# Reshaping a minibinder for ribosomal protein bL9

Our target is the bacterial large ribosomal subunit protein bL9.

Target sequence: MKVVLMQDVPKLGNKFQVVEVSDGYARNYLIPRRLAQPATPALLRELEKRRQLDQQRAQRALQRAQDLAQRLAAITLDIPVPAGEGGRLYHAVSAQEIVAHLKERHGIELDRDQLDLDEPLRSLGVHTIPVRLHRQVRATLRVNIVAASA

Starting binder sequence: SEEEAALEQEIAELKQQLAELEEQMAEVDEQFQELFEEAEENDDGSEESKAEFKALRAQREQMKKSMEKKHTLLKYDIKLAKNQ

Structure prediction before any mutation:
Amino acid sequence: MKVVLMQDVPKLGNKFQVVEVSDGYARNYLIPRRLAQPATPALLRELEKRRQLDQQRAQRALQRAQDLAQRLAAITLDIPVPAGEGGRLYHAVSAQEIVAHLKERHGIELDRDQLDLDEPLRSLGVHTIPVRLHRQVRATLRVNIVAASA
Amino acid sequence: SEEEAALEQEIAELKQQLAELEEQMAEVDEQFQELFEEAEENDDGSEESKAEFKALRAQREQMKKSMEKKHTLLKYDIKLAKNQ
């Protein structure tokens, strides 16, 4: 019996894959648990429509990521921090703080996971931070750490 | 506006897909637990039995990583839509 998997199933296959299984396995386990459905022509046509819609959504996400990358390239995020003698920072600037300032100053929401920042920023001046916006889109964020009045 | 309403609907659909994926991740974990229990019942200490356990652990990790990647990408798509 041919069925379409409605989710990933161990040892059997991936979501939306067509697989051949015994009739008993399909009727007594896969279908009752909503892990699969019979591979009817109507279901296959519906899955093709979903695939086309998913492709359109993926293209919009890609375009949005490219647009956001251009917005990021056009800005430099100034972060004022208290600094001591010689420009040493009393406080290192974390990815979470950068994300918070980015939202406050420019209305751009990112997660800290999207910033490729292994160590907090510890010096004044401009830092260039890689940012992952999409599987296929990487950008850079310029952060300028400026001395604030103590 | 019609654009704001369409965007809000897209975000809601993405959030629903994220929730469905989280349920499927839990169901896959249960399916692997059942497979491990079956393998333990049939375990005779042979090299074949040891190879079966190793293969199940590897498949679980591969599927877990794949589903976690999809989960992360859905979260990013939601953020991109909110940044629109």
């Amino acid at each position: 019996m041919k069925v379409v998997l409605m989710q990933d199933v161990p040892k059997l296959g991936n979501k939306f894959q067509v697989v051949e299984v015994s009739d008993g396995y399909a009727r007594n386990y896969l279908i009752p648990r909503r892990l699969a459905q019979p591979a009817t022509p109507a279901l296959l046509r519906e899955l093709e429509k979903r695939r086309q819609l998913d492709q359109q959504r993926a293209q919009r996400a890609l375009q949005r990521a490219q647009d956001l990358a251009q917005r990021l390239a056009a800005i430099t995020l100034d972060i004022p921090v208290p600094a001591g003698e010689g420009g040493r920072l009393y406080h290192a600037v974390s990815a979470q703080e950068i994300v918070a300032h980015l939202k406050e100053r420019h209305g751009i929401e990112l997660d800290r996971d999207q910033l490729d920042l292994d160590e907090p920023l510890r010096s004044l001046g401009v830092h260039t931070i890689p940012v992952r916006l999409h599987r296929q889109v990487r950008a850079t964020l310029r952060v300028n750490i400026v001395a604030a009045s103590a | 506006s019609e654009e704001e309403a369409a965007l809000e609907q897209e975000i809601a659909e993405l959030k629903q897909q994220l929730a469905e994926l989280e349920e499927q991740m839990a169901e896959v974990d249960e399916q692997f637990q059942e497979l491990f229990e079956e393998a333990e019942e049939n375990d005779d200490g042979s090299e074949e039995s040891k190879a079966e356990f190793k293969a199940l652990r590897a498949q679980r990790e591969q599927m877990k990583k794949s589903m976690e990647k999809k989960h992360t990408l859905l979260k990013y798509d939601i953020k991109l839509a909110k940044n629109q």

All the structures here are models, and every effect on binding is an estimate that no experiment has tested.

## 1. Val28→Ser/Gln59→Leu

We begin with Val28→Ser/Gln59→Leu, which is computed to be neutral. On the binder's first helix, serine gives up valine's faint contact with target Gln7 and Asp8. On the second, leucine settles against target Pro10, and binder Ser66 gains a hydrogen bond to target Asp8. These small shifts may cancel, and the starting design remains the current lead.

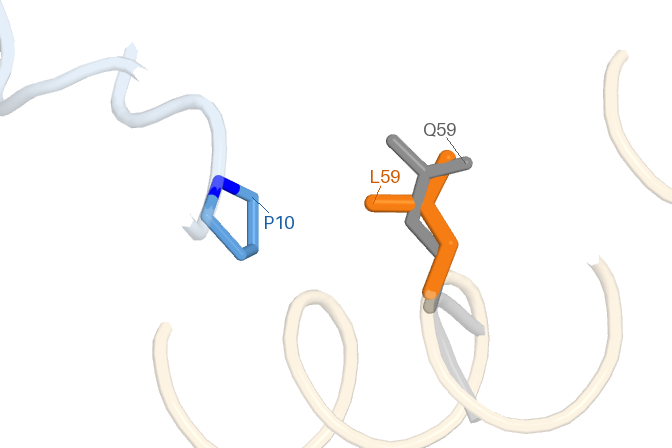
Gln59→Leu beside target Pro10, with the old binder laid onto the new pose, the old side chain gray, the new one orange and the target blue. Dashes in these pictures mark polar contacts in a single prediction; the description keeps to bonds found in a majority of the models.

## 2. Lys69→Leu

Lys69→Leu is computed to be strongly unfavorable, leaving no reliable model of the complex. This second-helix lysine has no lasting contact with the target, so the contacts don't explain the result. We keep lysine.

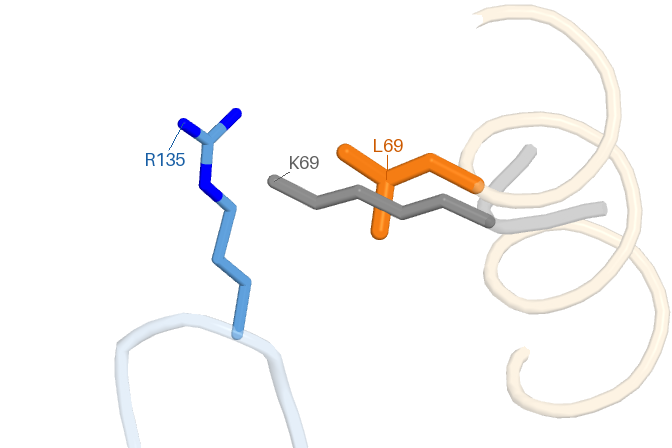
Lys69→Leu near target Arg135, with the mutant laid onto the earlier pose.

## 3. Leu80→Glu

Next comes Leu80→Glu, also computed to be very unfavorable. Near the end of the second helix, leucine rests against target Arg64 and Ala65; with glutamate, the binder cannot be placed with confidence. You might expect an acid to suit arginine, but this spot probably calls for a hydrophobic partner.

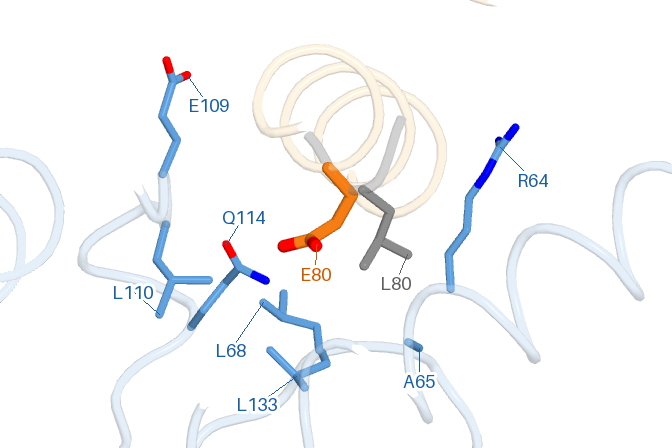
Leu80→Glu overlaid on the earlier pose, among target residues including Arg64, Ala65 and Leu68.

## 4. Gln17→Glu

Gln17→Glu is computed to be strongly favorable. The first-helix glutamine only grazes target Arg57, whereas glutamate forms a salt bridge with it, plausibly because it adds the complementary charge at much the same reach.

Elsewhere, binder Val28 and Met67 meet target Asp8, and binder Lys69 meets target Arg135. Binder Tyr76 leaves target Gln114, and binder Lys79 loses its bridge to target Glu109. This mutant becomes the current lead.

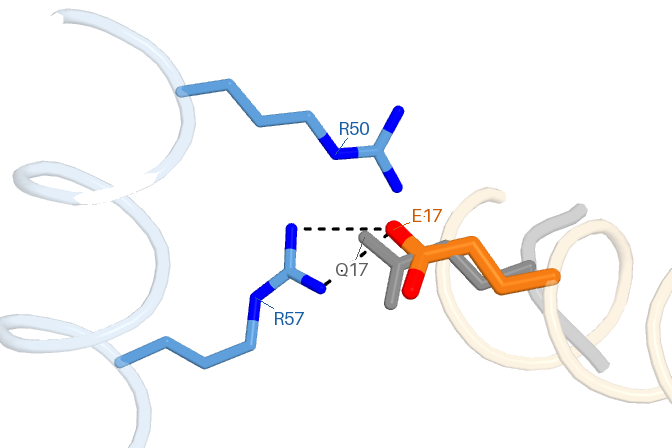
Gln17→Glu with target Arg50 and Arg57.

## 5. Glu10→Trp/Asn83→Met

Together, Glu10→Trp/Asn83→Met are computed to be highly unfavorable, and no dependable binding mode emerges. Look at what we remove. Glu10, on the first helix, bridges to target Arg60 and Arg64. Asn83, ending the second, makes backbone-involving hydrogen bonds with target Arg71 and Glu109. Both become hydrophobic, and either change could be responsible.

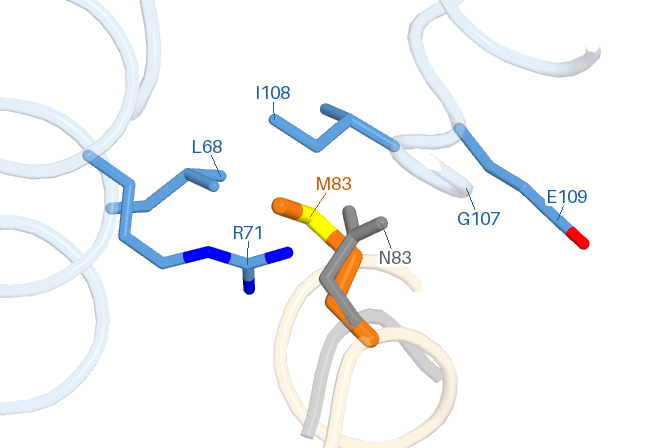
Asn83→Met superimposed on the earlier pose, near target Leu68, Arg71 and Glu109.

## 6. Leu56→Lys/Lys70→Gly

The second-helix pair Leu56→Lys/Lys70→Gly is computed to be unfavorable. Position 56 loses its light touch on target Lys11, and glycine removes the salt bridge from position 70 to target Asp8. Binder Val28 and Leu35 also let go of this target loop. Lost charge pairing, repulsion between lysines or glycine's loosening of the helix could each contribute.

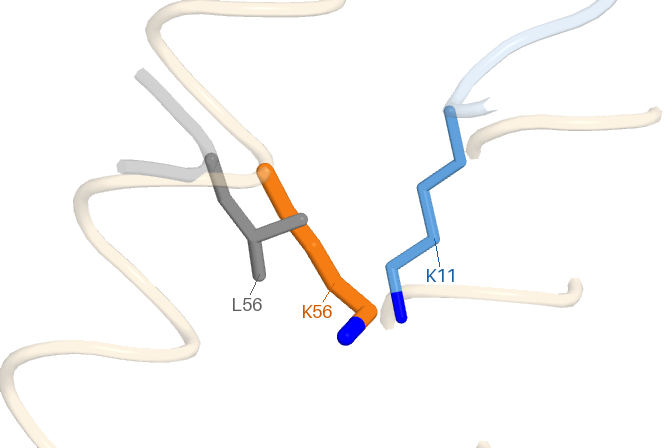
Leu56→Lys next to target Lys11.

## 7. Lys69→Arg

With Lys69→Arg, the computed outcome is essentially unchanged. Arginine lies against target Arg135 as lysine does, though it brings like charges close, and binder Met67 slips off target Asp8. The larger side chain seems tolerated, but we don't carry it forward.

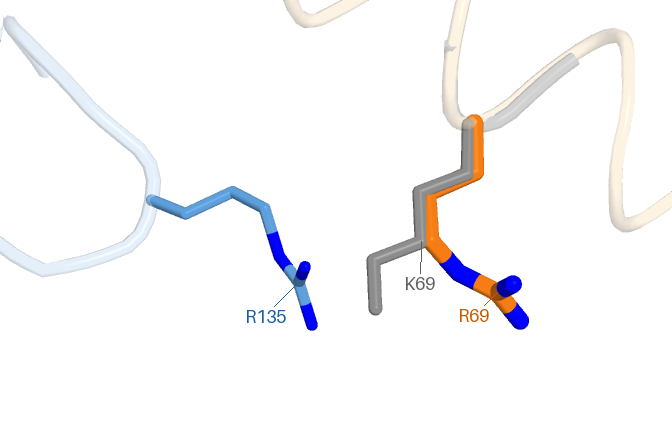
Lys69→Arg alongside target Arg135.

## 8. Glu10→Pro/Leu35→Tyr

Glu10→Pro/Leu35→Tyr is computed to be sharply unfavorable, and the binder's placement becomes uncertain. Proline removes the acid that pairs with target Arg60 and Arg64, and it may distort the first helix. Farther along, tyrosine adds bulk where leucine meets target Lys11. We cannot separate these effects.

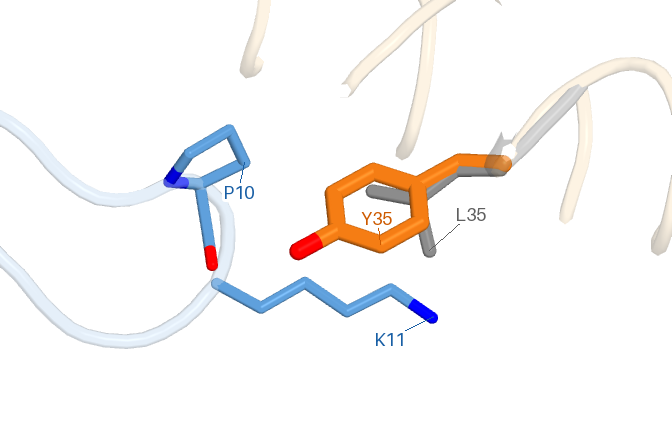
Leu35→Tyr laid onto the earlier pose, beside target Pro10 and Lys11.

## 9. Met67→Gln/Asp77→Glu

Now take Met67→Gln/Asp77→Glu, which is computed to be favorable. Both sit on the second helix. Where methionine simply leans on target Asp8, glutamine donates a hydrogen bond. Where aspartate skims target Arg57 and Ala61, glutamate, one carbon longer, lies along Arg57 and forms a salt bridge.

Binder Lys79 also nestles against target Asp111 and Gln114, while binder Leu14 leaves target Arg57. Either mutation may supply the gain, and both enter the current lead.

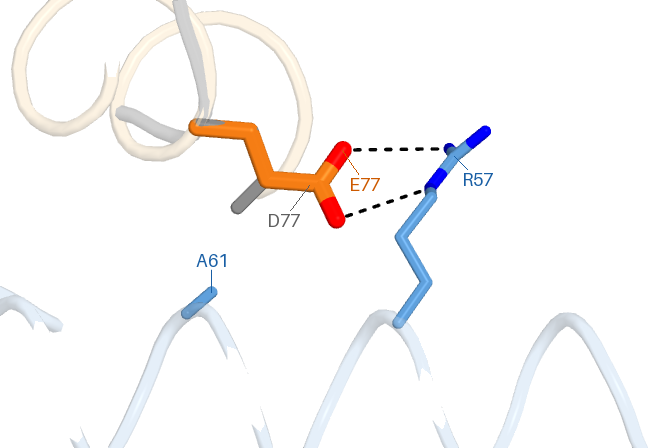
Asp77→Glu with target Arg57 and Ala61.

## 10. Lys79→Val

Lys79→Val is computed to make little difference. Late in the second helix, we lose a salt bridge to target Asp111, keep contact with target Gln114 and gain a hydrophobic neighbor in target Leu110. Binder Lys75 now bridges to target Asp113, and binder Tyr76 reaches target Arg132. It looks like an even trade, so the current lead stands.

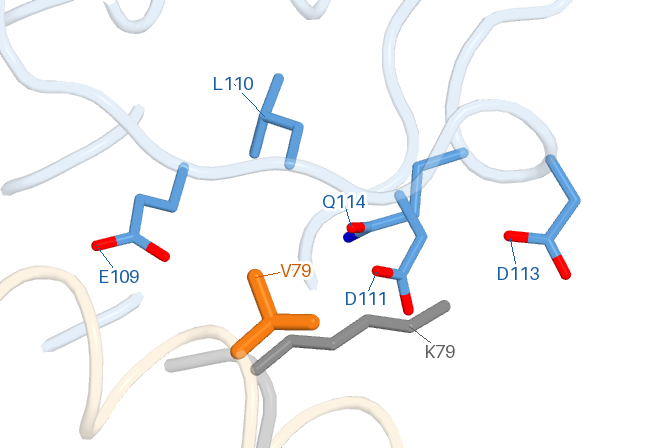
Lys79→Val among target residues including Leu110, Asp111, Asp113 and Gln114.

## 11. Leu73→Lys

Leu73→Lys is likewise computed to be neutral. This second-helix leucine sits against target Arg135, while lysine merely brushes target Ala58. New contacts from binder Leu14 to target Arg57 and from binder Glu77 to target Ala61 may compensate. Leucine appears dispensable, but the mutation is not kept.

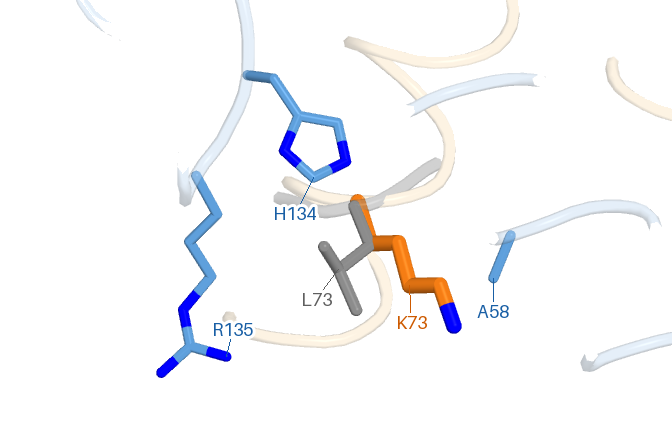
Leu73→Lys with target Ala58, His134 and Arg135.

## 12. Leu7→Lys/Ala81→Leu

The mutant Leu7→Lys/Ala81→Leu is computed to be unfavorable. Both original residues, on opposite helices, lightly touch target Arg64. Lysine loses that contact, while the new leucine presses against the arginine.

Meanwhile, binder Glu10, Lys79 and Leu80 lose their links to target Arg60, Gln114 and Ala61, respectively. Added bulk, or positive charge near an arginine-rich helix, may unsettle the fit.

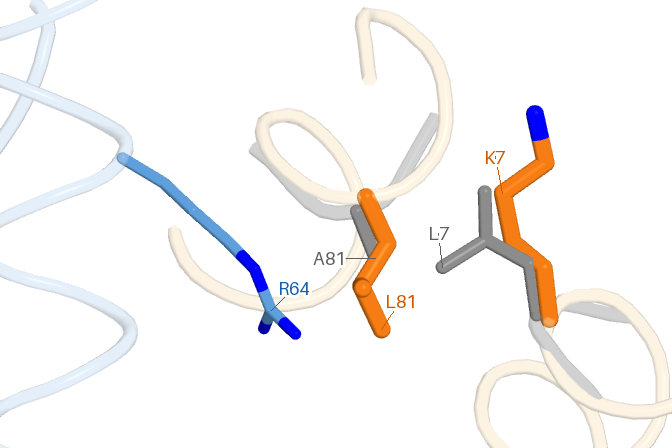
Ala81→Leu and Leu7→Lys around target Arg64.

## 13. Leu73→Asp/Lys79→Val

Leu73→Asp/Lys79→Val is computed to be favorable. Aspartate turns a nonpolar contact with target Arg135 into a salt bridge, and valine again exchanges target Asp111 for Leu110. Binder Lys69 adds a backbone hydrogen bond with target Arg135, and binder Lys75 pairs with target Asp113. Binder Glu10 and Tyr76 release target Arg60 and Arg135, respectively.

Remember that Lys79→Val alone is neutral on the same lead. That points to Asp73 as the source of the gain, at least alongside valine. We take both into the current lead.

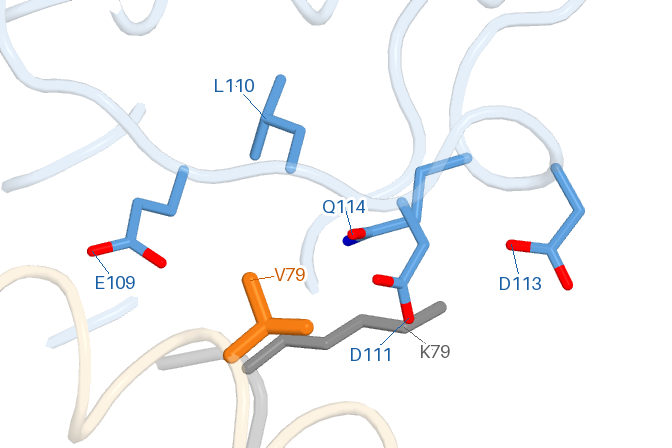
Lys79→Val facing target Glu109, Leu110, Asp111, Asp113 and Gln114.

## 14. Leu7→Phe/Leu74→Tyr

For Leu7→Phe/Leu74→Tyr, the computed effect is negligible. Like the leucines, the rings only skim the target, position 7 at Arg64 and position 74 at Arg57, so their extra surface seems unused. Binder Glu10 regains target Arg60 and binder Glu77 meets target Ala61, but the current lead holds.

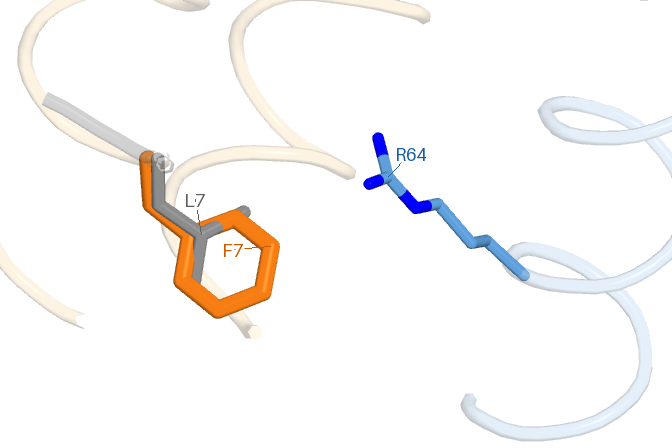
Leu7→Phe near target Arg64.

## 15. Glu10→Asp/Leu80→Lys

Glu10→Asp/Leu80→Lys is computed to be unfavorable by a wide margin, with no trustworthy arrangement of the complex. We shorten the acid that reaches target Arg64 and put a charge where leucine meets target Ala61, Arg64 and Ala65. This echoes Leu80→Glu, although the shorter acid may share the blame.

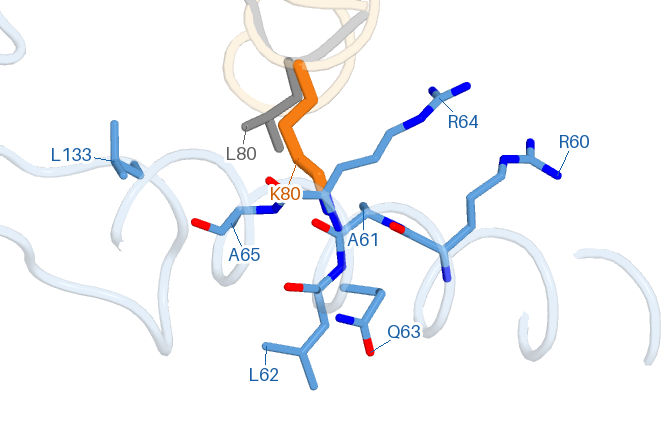
Leu80→Lys overlaid on the earlier pose, with target residues including Ala61, Arg64, Ala65 and Leu133.

## 16. Asn83→Arg

On its own, Asn83→Arg is computed to be strongly unfavorable. Asparagine fits against target Leu68, Ile108 and Glu109, hydrogen bonding with target Arg71 and the Glu109 backbone. Arginine retains only the Leu68 contact and brings positive charge beside Arg71.

Binder Lys69, Lys75 and Val79 lose interactions too. A compact polar residue seems to suit this site, which also fits the earlier mutant carrying methionine here.

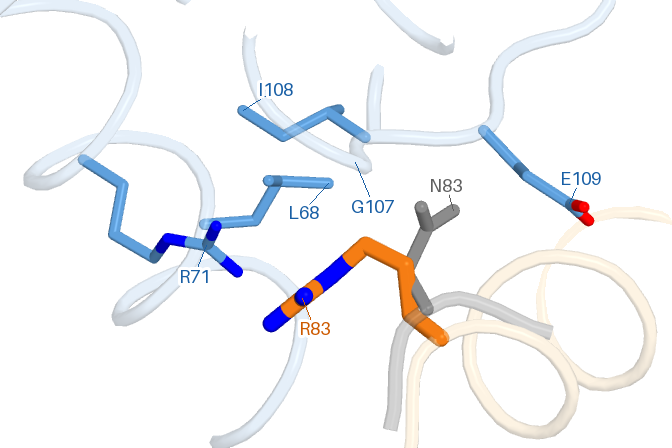
Asn83→Arg among target Leu68, Arg71, Gly107, Ile108 and Glu109.

## 17. Glu27→Phe/Met63→Leu

Glu27→Phe/Met63→Leu is computed to be about level with the current lead. On the first helix, glutamate hardly reaches target Gln7, while phenylalanine rests on it and on the target's Leu35. On the second, methionine spans target Asp8, Val9 and Pro10, but leucine holds only Asp8. Binder Glu10 also recovers target Arg60. Gains may offset losses, and we keep neither mutation.

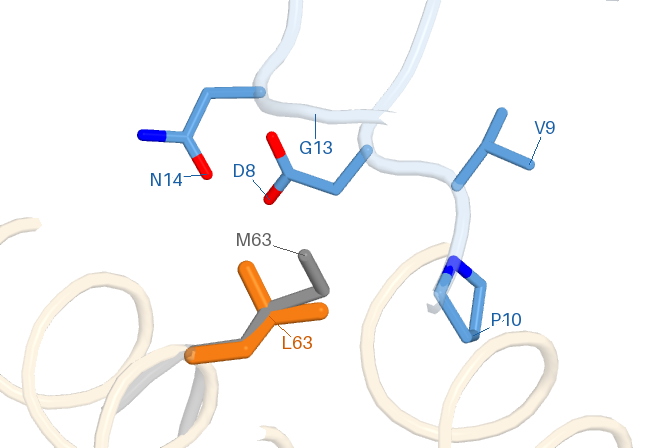
Met63→Leu beside the target loop containing Asp8, Val9 and Pro10.

## 18. Lys69→Glu

The charge reversal Lys69→Glu is computed to be neutral and is not adopted. Glutamate loses lysine's contacts with target Arg135 and forms no salt bridge, while binder Asp73 settles against that arginine. Since lysine, arginine and glutamate are all tolerated, but leucine in the starting design is not, polarity may matter more here than the sign of the charge.

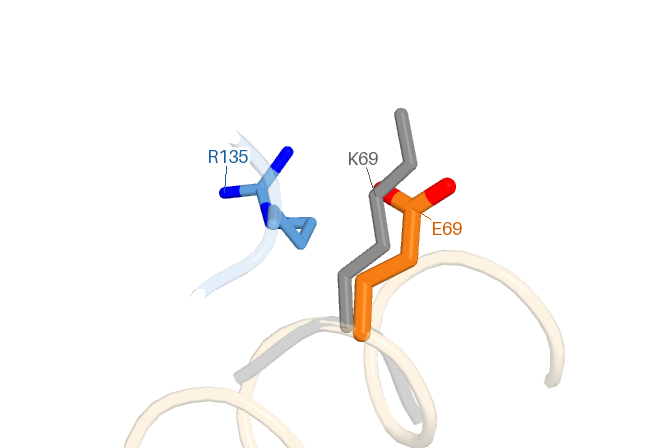
Lys69→Glu near target Arg135.

## What this target wants

Our best design is mutant 13, carrying Gln17→Glu/Met67→Gln/Leu73→Asp/Asp77→Glu/Lys79→Val. It is computed to be far more favorable than the start, with a confidently modeled interface.

Final binder sequence: SEEEAALEQEIAELKQELAELEEQMAEVDEQFQELFEEAEENDDGSEESKAEFKALRAQREQMKKSQEKKHTDLKYEIVLAKNQ

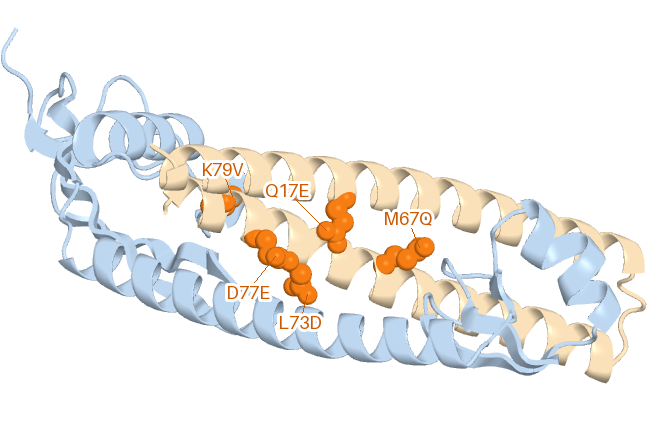
The final complex, with the target pale blue, the binder pale orange and side chains that differ from the start as orange spheres.

So what should we take away? The predictions favor binder acids that reach the target's arginines: Glu17 and Glu77 at Arg57, Asp73 at Arg135, and Glu10 at Arg64. The evidence is cleanest for Glu17, since positions 10 and 77 never change alone.

At the target's Asp8, they favor polar partners, binder Gln67 and Lys70, with binder Phe32, Leu35 and Met63 covering the neighboring target Pro10. Near the binder's C terminus, they favor hydrophobic Leu80 and compact, polar Asn83, while position 79 accepts lysine or valine.

Extra aromatic bulk at the rim brings no predicted benefit. The models argue against a charge at binder position 80, arginine at 83 and leucine at 69 and, more tentatively, against replacing Glu10 or Lys70.